# Fitting a minibinder to a DUF4440 protein

A surface that mixes nonpolar side chains with charged and polar ones poses a double problem. A binder must cover the greasy groups while offering partners to any polar groups it takes out of water. A 63-residue helical minibinder faced such a site on a DUF4440 domain-containing protein from Bacteroidota.

Target sequence: MADINDQIEQFFDAYEKRFADGLAGQEVGEDTASAFADFFVEASPMGIIGGKNDQEFRERVPQGYDFYRSIGITKMAIRQLDITELNELHYMVEVYWESFYEKDGQPGSIEFSVIYFLQHLNGALKVFAYITGDEQAVLKERGLV

Starting binder: MTIDELTEALYEALRAGDAEAYEAAMQEIEDNVESGKFDKDDPFVKYVLLMFGPNYADYLPNQ

Computed backbone of the complex, before any changes:
């Protein structure tokens, strides 16, 4: 059985690969859904919202990739993981992302972090909550929206 | 109201749990897109329409 830190690293390697596949136009809705609990919470400076891991969620995945491609996003890469064990079943993982884009023929990138809360149960890792920053403000600052 | 002002109203409604305010702001955004006051091809207008569902209930747990 892989060490839990190795399992978490593999979980996020797969997460990163799904971004690459989705930006390339591949269908990743079901694979994306497999990373989330049946119900999950997103928190940000704008507030807290709930999400259901249902068919509508899976159908929105390609719409998100279409949008990000349309504004010039070309790649999402993980730069660092910080793993904190909360108890036997729960882990807090801060993931440092870098998003790459092209605007008016010029390359750029955005660095940001997301804190993910994972439950490890029955041999599976699932995101049940995550904390994000103000995506709207960053996209506007870079002129992408 | 501008798209920026309406988007701020959406966030304020979500933070306050104010379904009526949320749906009013969302309806005005949709009406302005339909009428052409907001450009449907503008990247920020597209972002807002992607990120905000039409109904406040979409954000309640156990939907």
């Amino acid at each position: 059985m892989a060490d839990i830190n190795d399992q978490i690293e593999q979980f996020f390697d797969a997460y990163e690969k799904r971004f690459a596949d989705g930006l390339a136009g591949q269908e990743v809705g079901e694979d994306t859904a497999s990373a989330f609990a049946d119900f999950f919470v997103e928190a940000s400076p704008m507030g807290i919202i709930g999400g259901k891991n249902d068919q509508e969620f899976r159908e929105r995945v390609p719409q998100g990739y279409d949008f990000y491609r349309s504004i010039g996003i070309t790649k999402m890469a993980i730069r660092q993981l910080d793993i904190t064990e909360l108890n036997e079943l729960h882990y807090m993982v801060e993931v440092y992302w870098e998003s790459f884009y092209e605007k008016d023929g010029q390359p750029g990138s955005i660095e940001f972090s997301v804190i993910y809360f994972l439950q490890h149960l029955n041999g599976a890792l699932k995101v049940f909550a995550y904390i994000t920053g103000d995506e709207q403000a960053v996209l506007k600052e870079r002129g992408l929206v | 109201m501008t798209i920026d002002e309406l988007t701020e109203a959406l966030y304020e409604a979500l933070r306050a749990g104010d379904a009526e305010a949320y749906e009013a702001a969302m309806q005005e955004i949709e009406d302005n897109v339909e009428s052409g006051k907001f450009d449907k091809d503008d990247p920020f207008v597209k972002y807002v329409l992607l990120m905000f569902g039409p109904n406040y209930a979409d954000y309640l747990p156990n939907q």

All structures and binding outcomes here were computed, with no measurements behind them. Each mutant was compared with the parent sequence, meaning the best design up to that point. Mutations always refer to the binder.

## The binder's helical surfaces

Y47I was predicted to bind more weakly than the starting design. It replaced an aromatic ring and its hydroxyl in helix 3 with a shorter, branched side chain. Neither binder could be placed reliably on the target, so no particular contact explained the loss.

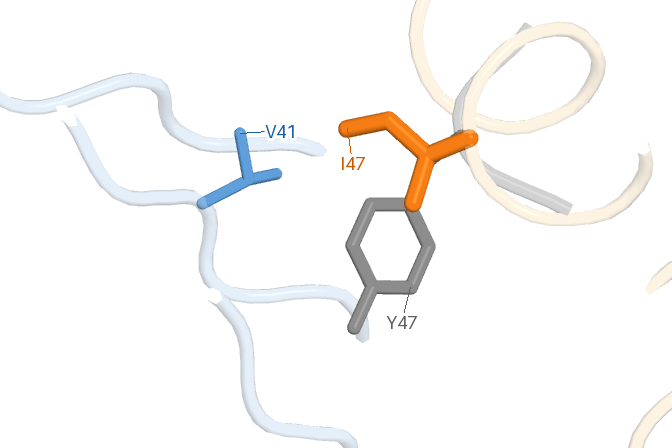
Y47I near target V41, with the old binder laid onto the new pose, the old side chain in gray, the new one in orange and the target in blue. Only one of the repeated predictions is pictured each time, with dashes for its possible hydrogen bonds; the text goes by what most predictions agree on, which may be fewer bonds.

D4M+Y11E+Q63N was disfavored by the calculation. It removed one acid from helix 1, added another, and shortened the C-terminal side chain. The binding geometry stayed uncertain, and the three effects could not be separated.

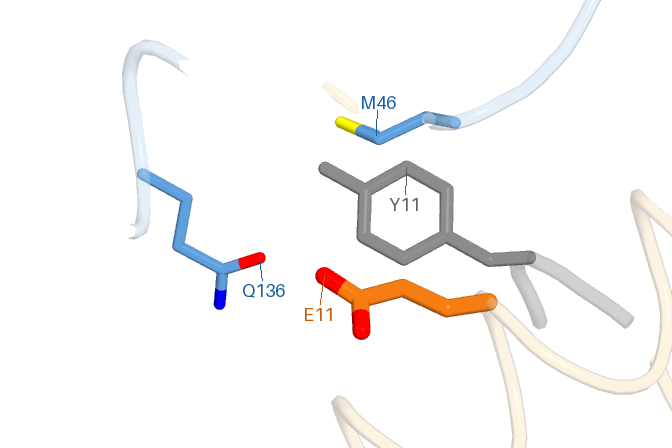
Y11E with target M46 and Q136.

L14F left the modelled interaction about the same. A larger, aromatic side chain in helix 1 did not settle the binder's position, and leucine was retained.

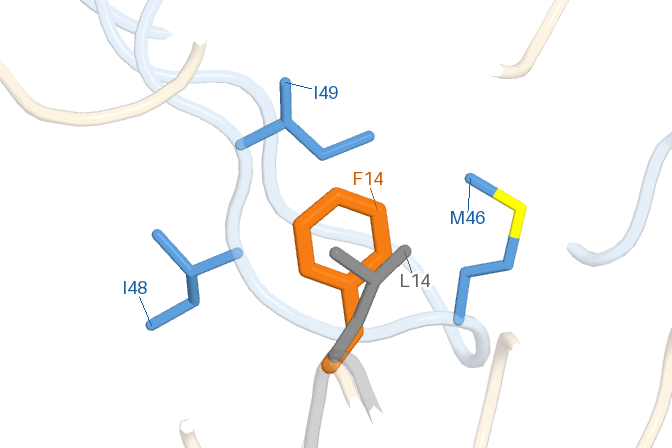
L14F with target M46, I48 and I49.

F44D+Y59L was predicted to destabilize the complex. Helices 3 and 4 each lost an aromatic ring, one to an acid and one to leucine, but the placement was too doubtful to show which mattered.

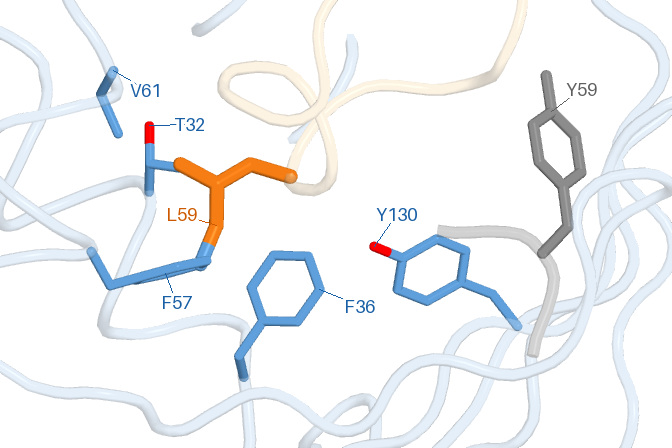
Y59L with target T32, F36, F57, V61 and Y130, the old binder laid onto the new pose.

With F44K+N62S+Q63W, the modelled interaction got weaker. This mutant put a positive charge in helix 3, and a smaller polar residue and a bulky ring at the C-terminal end. It too lacked a dependable binding mode.

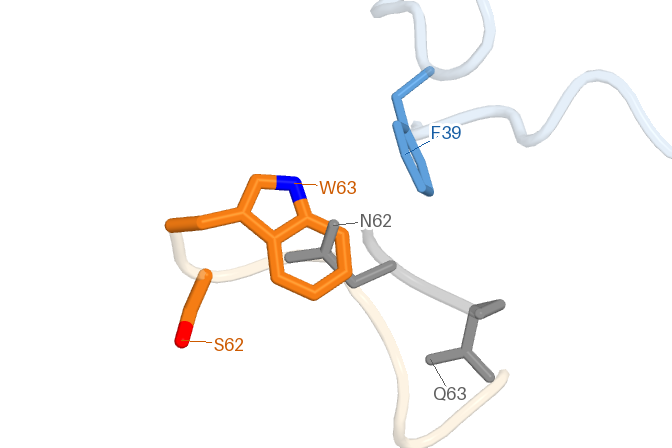
Q63W and N62S with target F39, the old binder laid onto the new pose.

R15A was predicted to bind more weakly. Alanine removed a charge and a hydrogen-bond donor from helix 1, although no trustworthy contacts were available to account for the result.

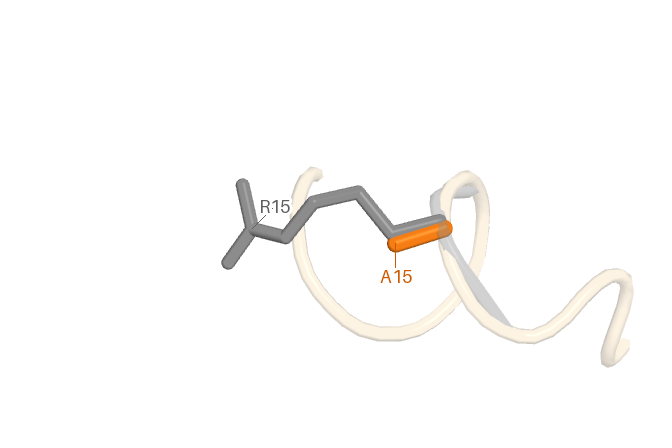
R15A, with the old binder laid onto the new pose and no target residue close enough to draw.

The calculation disfavored Y11M+R15E+N62Q. In helix 1, a ring became a flexible nonpolar chain and a charge was reversed, while an amide in helix 4 grew longer. The orientation of the binder remained unresolved.

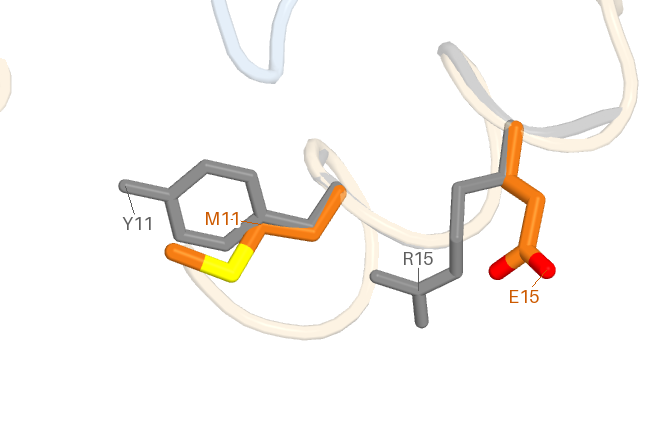
Y11M and R15E, with the old binder laid onto the new pose and no target residue within drawing range.

A21E+K46M+Y59L weakened the modelled interaction. Helix 2 gained an acid, helix 3 lost a positive charge and helix 4 lost a ring. No reliable interface emerged, and the starting design remained the parent sequence.

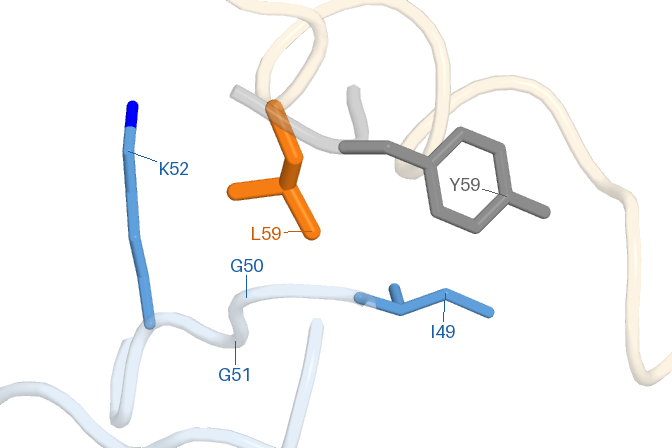
Y59L with target I49, G50, G51 and K52.

## Helix 1 at position 11

Y11R was predicted to bind more tightly and became the parent sequence. Where the tyrosine version had no settled position, the arginine formed a salt bridge with target D134, hydrogen-bonded to target Q136 and lay against target M46. Arginine probably suited this spot because its hydrocarbon stem can cover a nonpolar neighbor while its charged tip reaches polar ones.

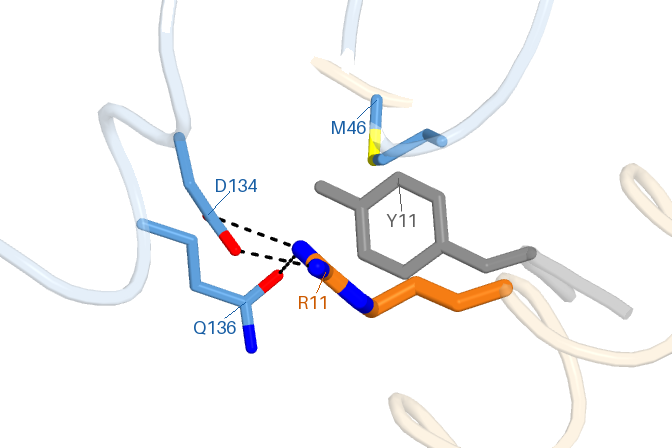
Y11R with target M46, D134 and Q136.

R11E was predicted to destabilize the complex. The arginine's contacts with target M46, D134 and Q136 gave way to an uncertain binding mode. Glutamate would be expected to repel D134, which supported the inference that this position called for a positive charge.

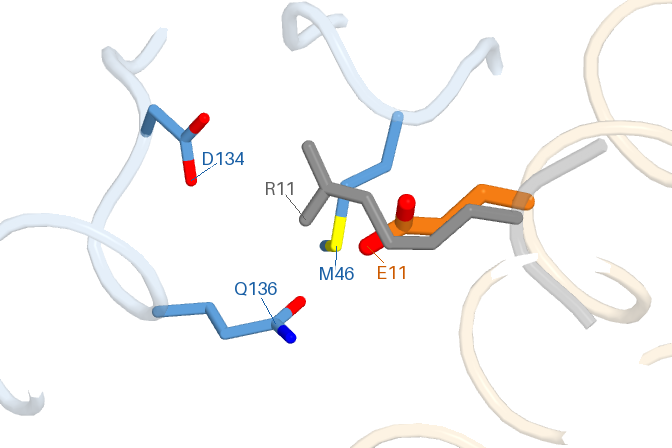
R11E with target M46, D134 and Q136.

## The packing faces of helices 1, 3 and 4

L50F was strongly disfavored by the calculation. The leucine in helix 3 had rested against target Q63 and F67, whereas the phenylalanine mutant could not be positioned with confidence. Both residues are hydrophobic, so the likely problem was shape: a rigid ring may not have fitted against the target helix.

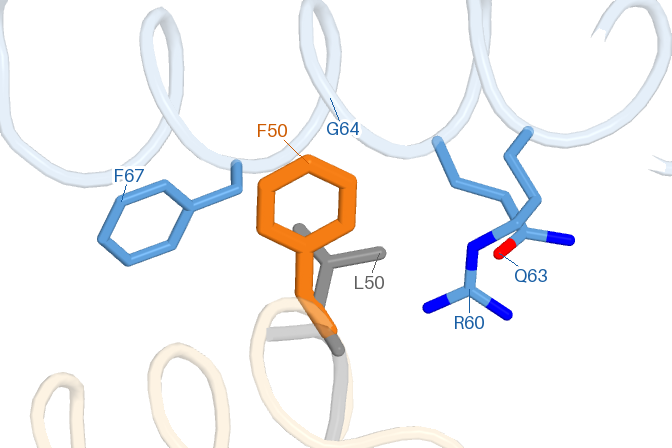
L50F with target R60, Q63, G64 and F67.

M51R+Y59W was predicted to stabilize the complex and was carried forward. In helix 3, methionine had only grazed target Y68 and E135, but arginine formed a salt bridge with E135. In helix 4, tyrosine had packed against target I49, while the broader tryptophan covered the stretch from M46 through I49. Charge pairing and wider packing were both plausible causes, and neither mutation was tested alone.

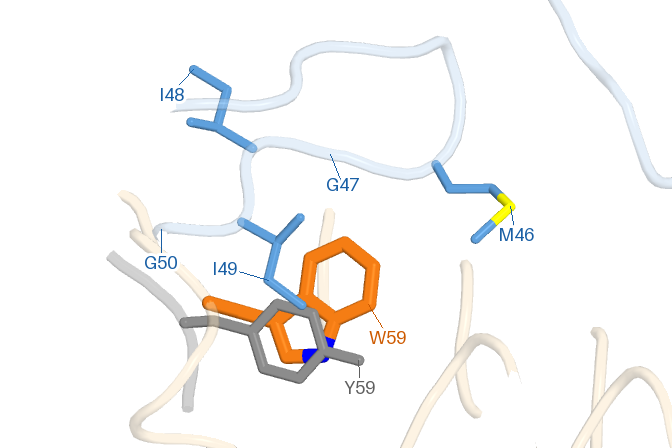
Y59W with target M46, G47, I48, I49 and G50.

With L14I+Y56V+P61A, the modelled interaction got much stronger, and this mutant became the parent sequence. Binder L14 in helix 1 had scarcely reached target M46, but isoleucine nestled against both M46 and I49. In helix 4, valine at position 56 also met I49, where tyrosine had made no lasting target contact. Position 61 had no persistent contact as either proline or alanine, though alanine generally suits a helix better.

The binder also shifted on the target. Its R15 gained a hydrogen bond to the backbone of target P45, its L50 reached target G64, and its D58 came near the like-charged target E56. Compact, branched side chains may have allowed a closer fit, but the gain belonged to the three mutations together.

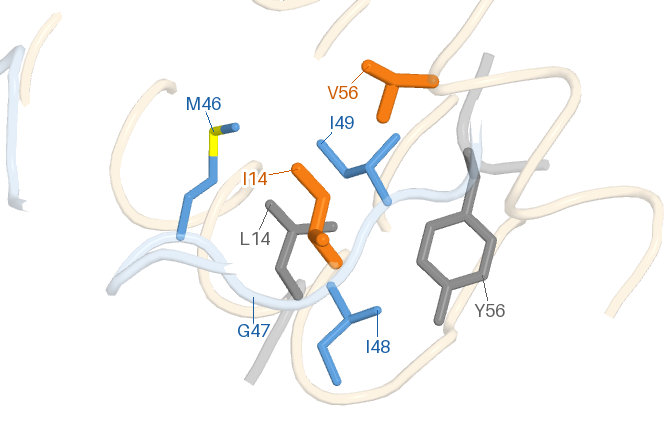
L14I and Y56V with target M46, G47, I48 and I49.

## The rim of the interface

T7N+N32A was predicted to bind more weakly. In helix 1, threonine had just brushed target Q136, and asparagine formed a hydrogen bond to it. Binder R11 gained packing against Q136, but binder I14 lost its contact with target M46. Position 32, in helix 2, had no regular contact with the target before or after.

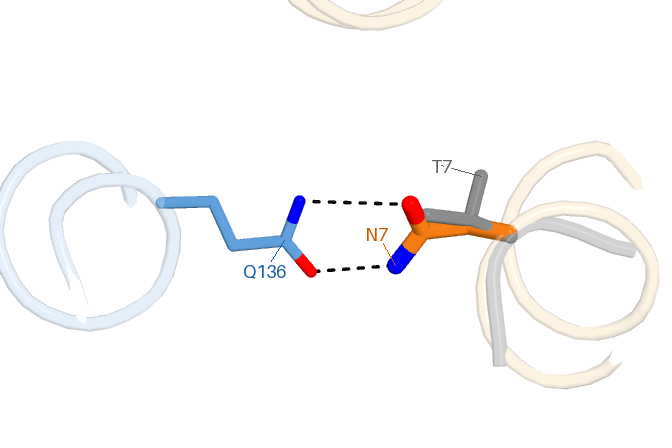
T7N with target Q136.

T7N alone was also disfavored, so N32A was not needed for a loss. The hydrogen bond and the R11 packing at target Q136 reappeared. However, binder I14 lost target M46, binder F44 lost its packing on Q136, and binder R51 lost its salt bridge to target E135. The new hydrogen bond seemed to come at the expense of more valuable contacts elsewhere.

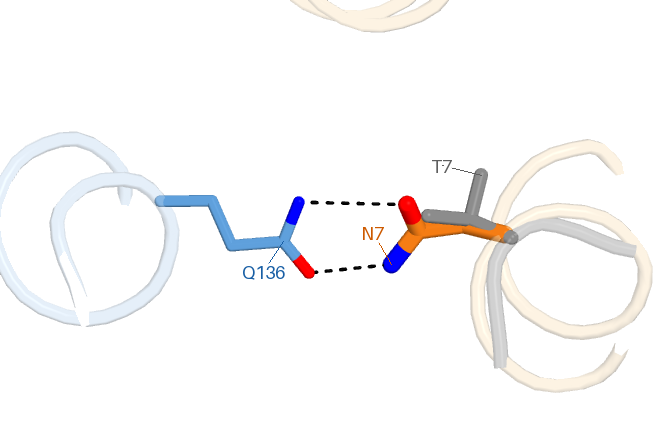
The single mutation T7N beside target Q136.

F44H+R51K+D58N was predicted to destabilize the complex greatly. In helix 3, phenylalanine had packed against target Q136, K140 and V145. Histidine kept the latter two but met Q136 through a hydrogen bond instead. Binder R51 had by then bridged both target E42 and E135, whereas lysine kept only E135 and added a hydrogen bond to target Y68. In helix 4, D58N removed the like-charge pairing with target E56 and left no stable contact. Poorer nonpolar packing and the lost salt bridge may have outweighed that relief, although the individual effects were not isolated.

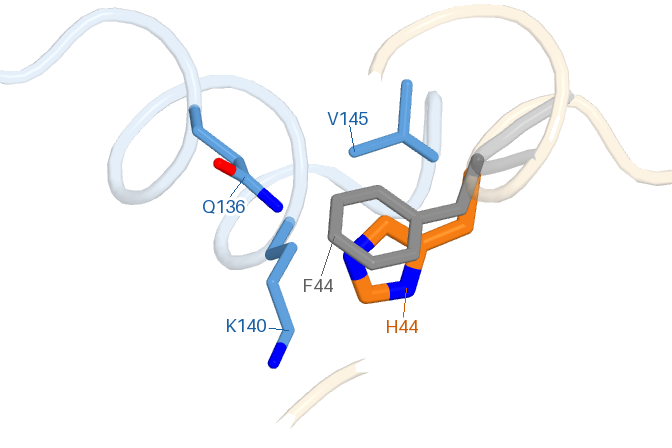
F44H with target Q136, K140 and V145.

For T7N+D58K, the modelled interaction got weaker. Asparagine again hydrogen-bonded to target Q136, and lysine turned the like-charge encounter with target E56 into a salt bridge. These attractive contacts did not explain the decline. Because T7N had been disfavored alone, the value of D58K by itself remained open.

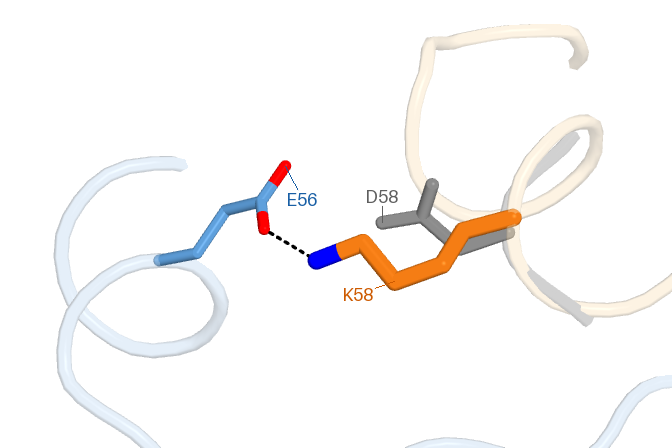
D58K with target E56.

## The whole interface

The best design carried Y11R+L14I+M51R+Y56V+Y59W+P61A. It was predicted to bind far more tightly than the starting design, through a confidently modelled interface.

Final binder: MTIDELTEALREAIRAGDAEAYEAAMQEIEDNVESGKFDKDDPFVKYVLLRFGPNVADWLANQ

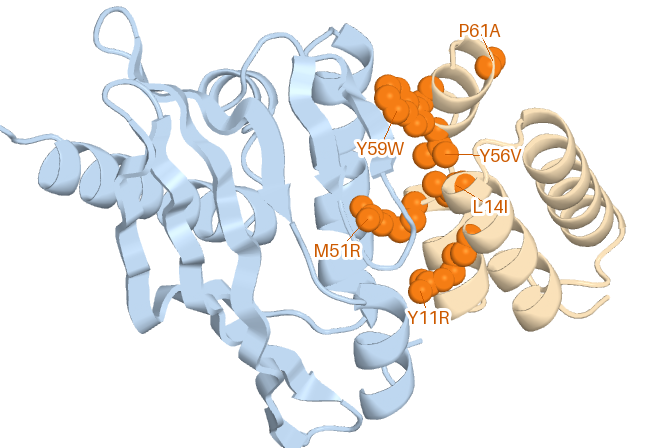
The final complex, with the target in pale blue, the binder in pale orange and side chains that differ from the start as orange spheres.

The predictions favored long, positive side chains opposite the target's acids: binder R11 at D134, and binder R51 between E42 and E135. Around target M46 and I49, they favored a nonpolar cover of binder I14, F52, V56 and W59. In the final model, binder W59 packed against target I49 and G50 and hydrogen-bonded to the backbone of I48, while binder R15 bonded to the backbone of target P45.

Helix 3 supplied much of the remaining interface. Binder L50 fitted against target Q63, G64 and F67, and binder F44 lay on Q136, K140 and V145. Binder Y47 packed among target F67, E135, Q136 and L139, with hydrogen bonds to E135 and the Q136 backbone. At the edges, binder K46 met target F67 and S70, binder P43 touched V145, and binder D4 paired with K140.

The calculations argued against an acid at binder position 11, phenylalanine at 50 and asparagine at 7. Replacing the aromatic residues at 44 and 47 was also disfavored, though the evidence came from combined mutations or uncertain structures. Above all, the predictions favored preserving close packing and the arginine salt bridges over adding a hydrogen bond at the rim.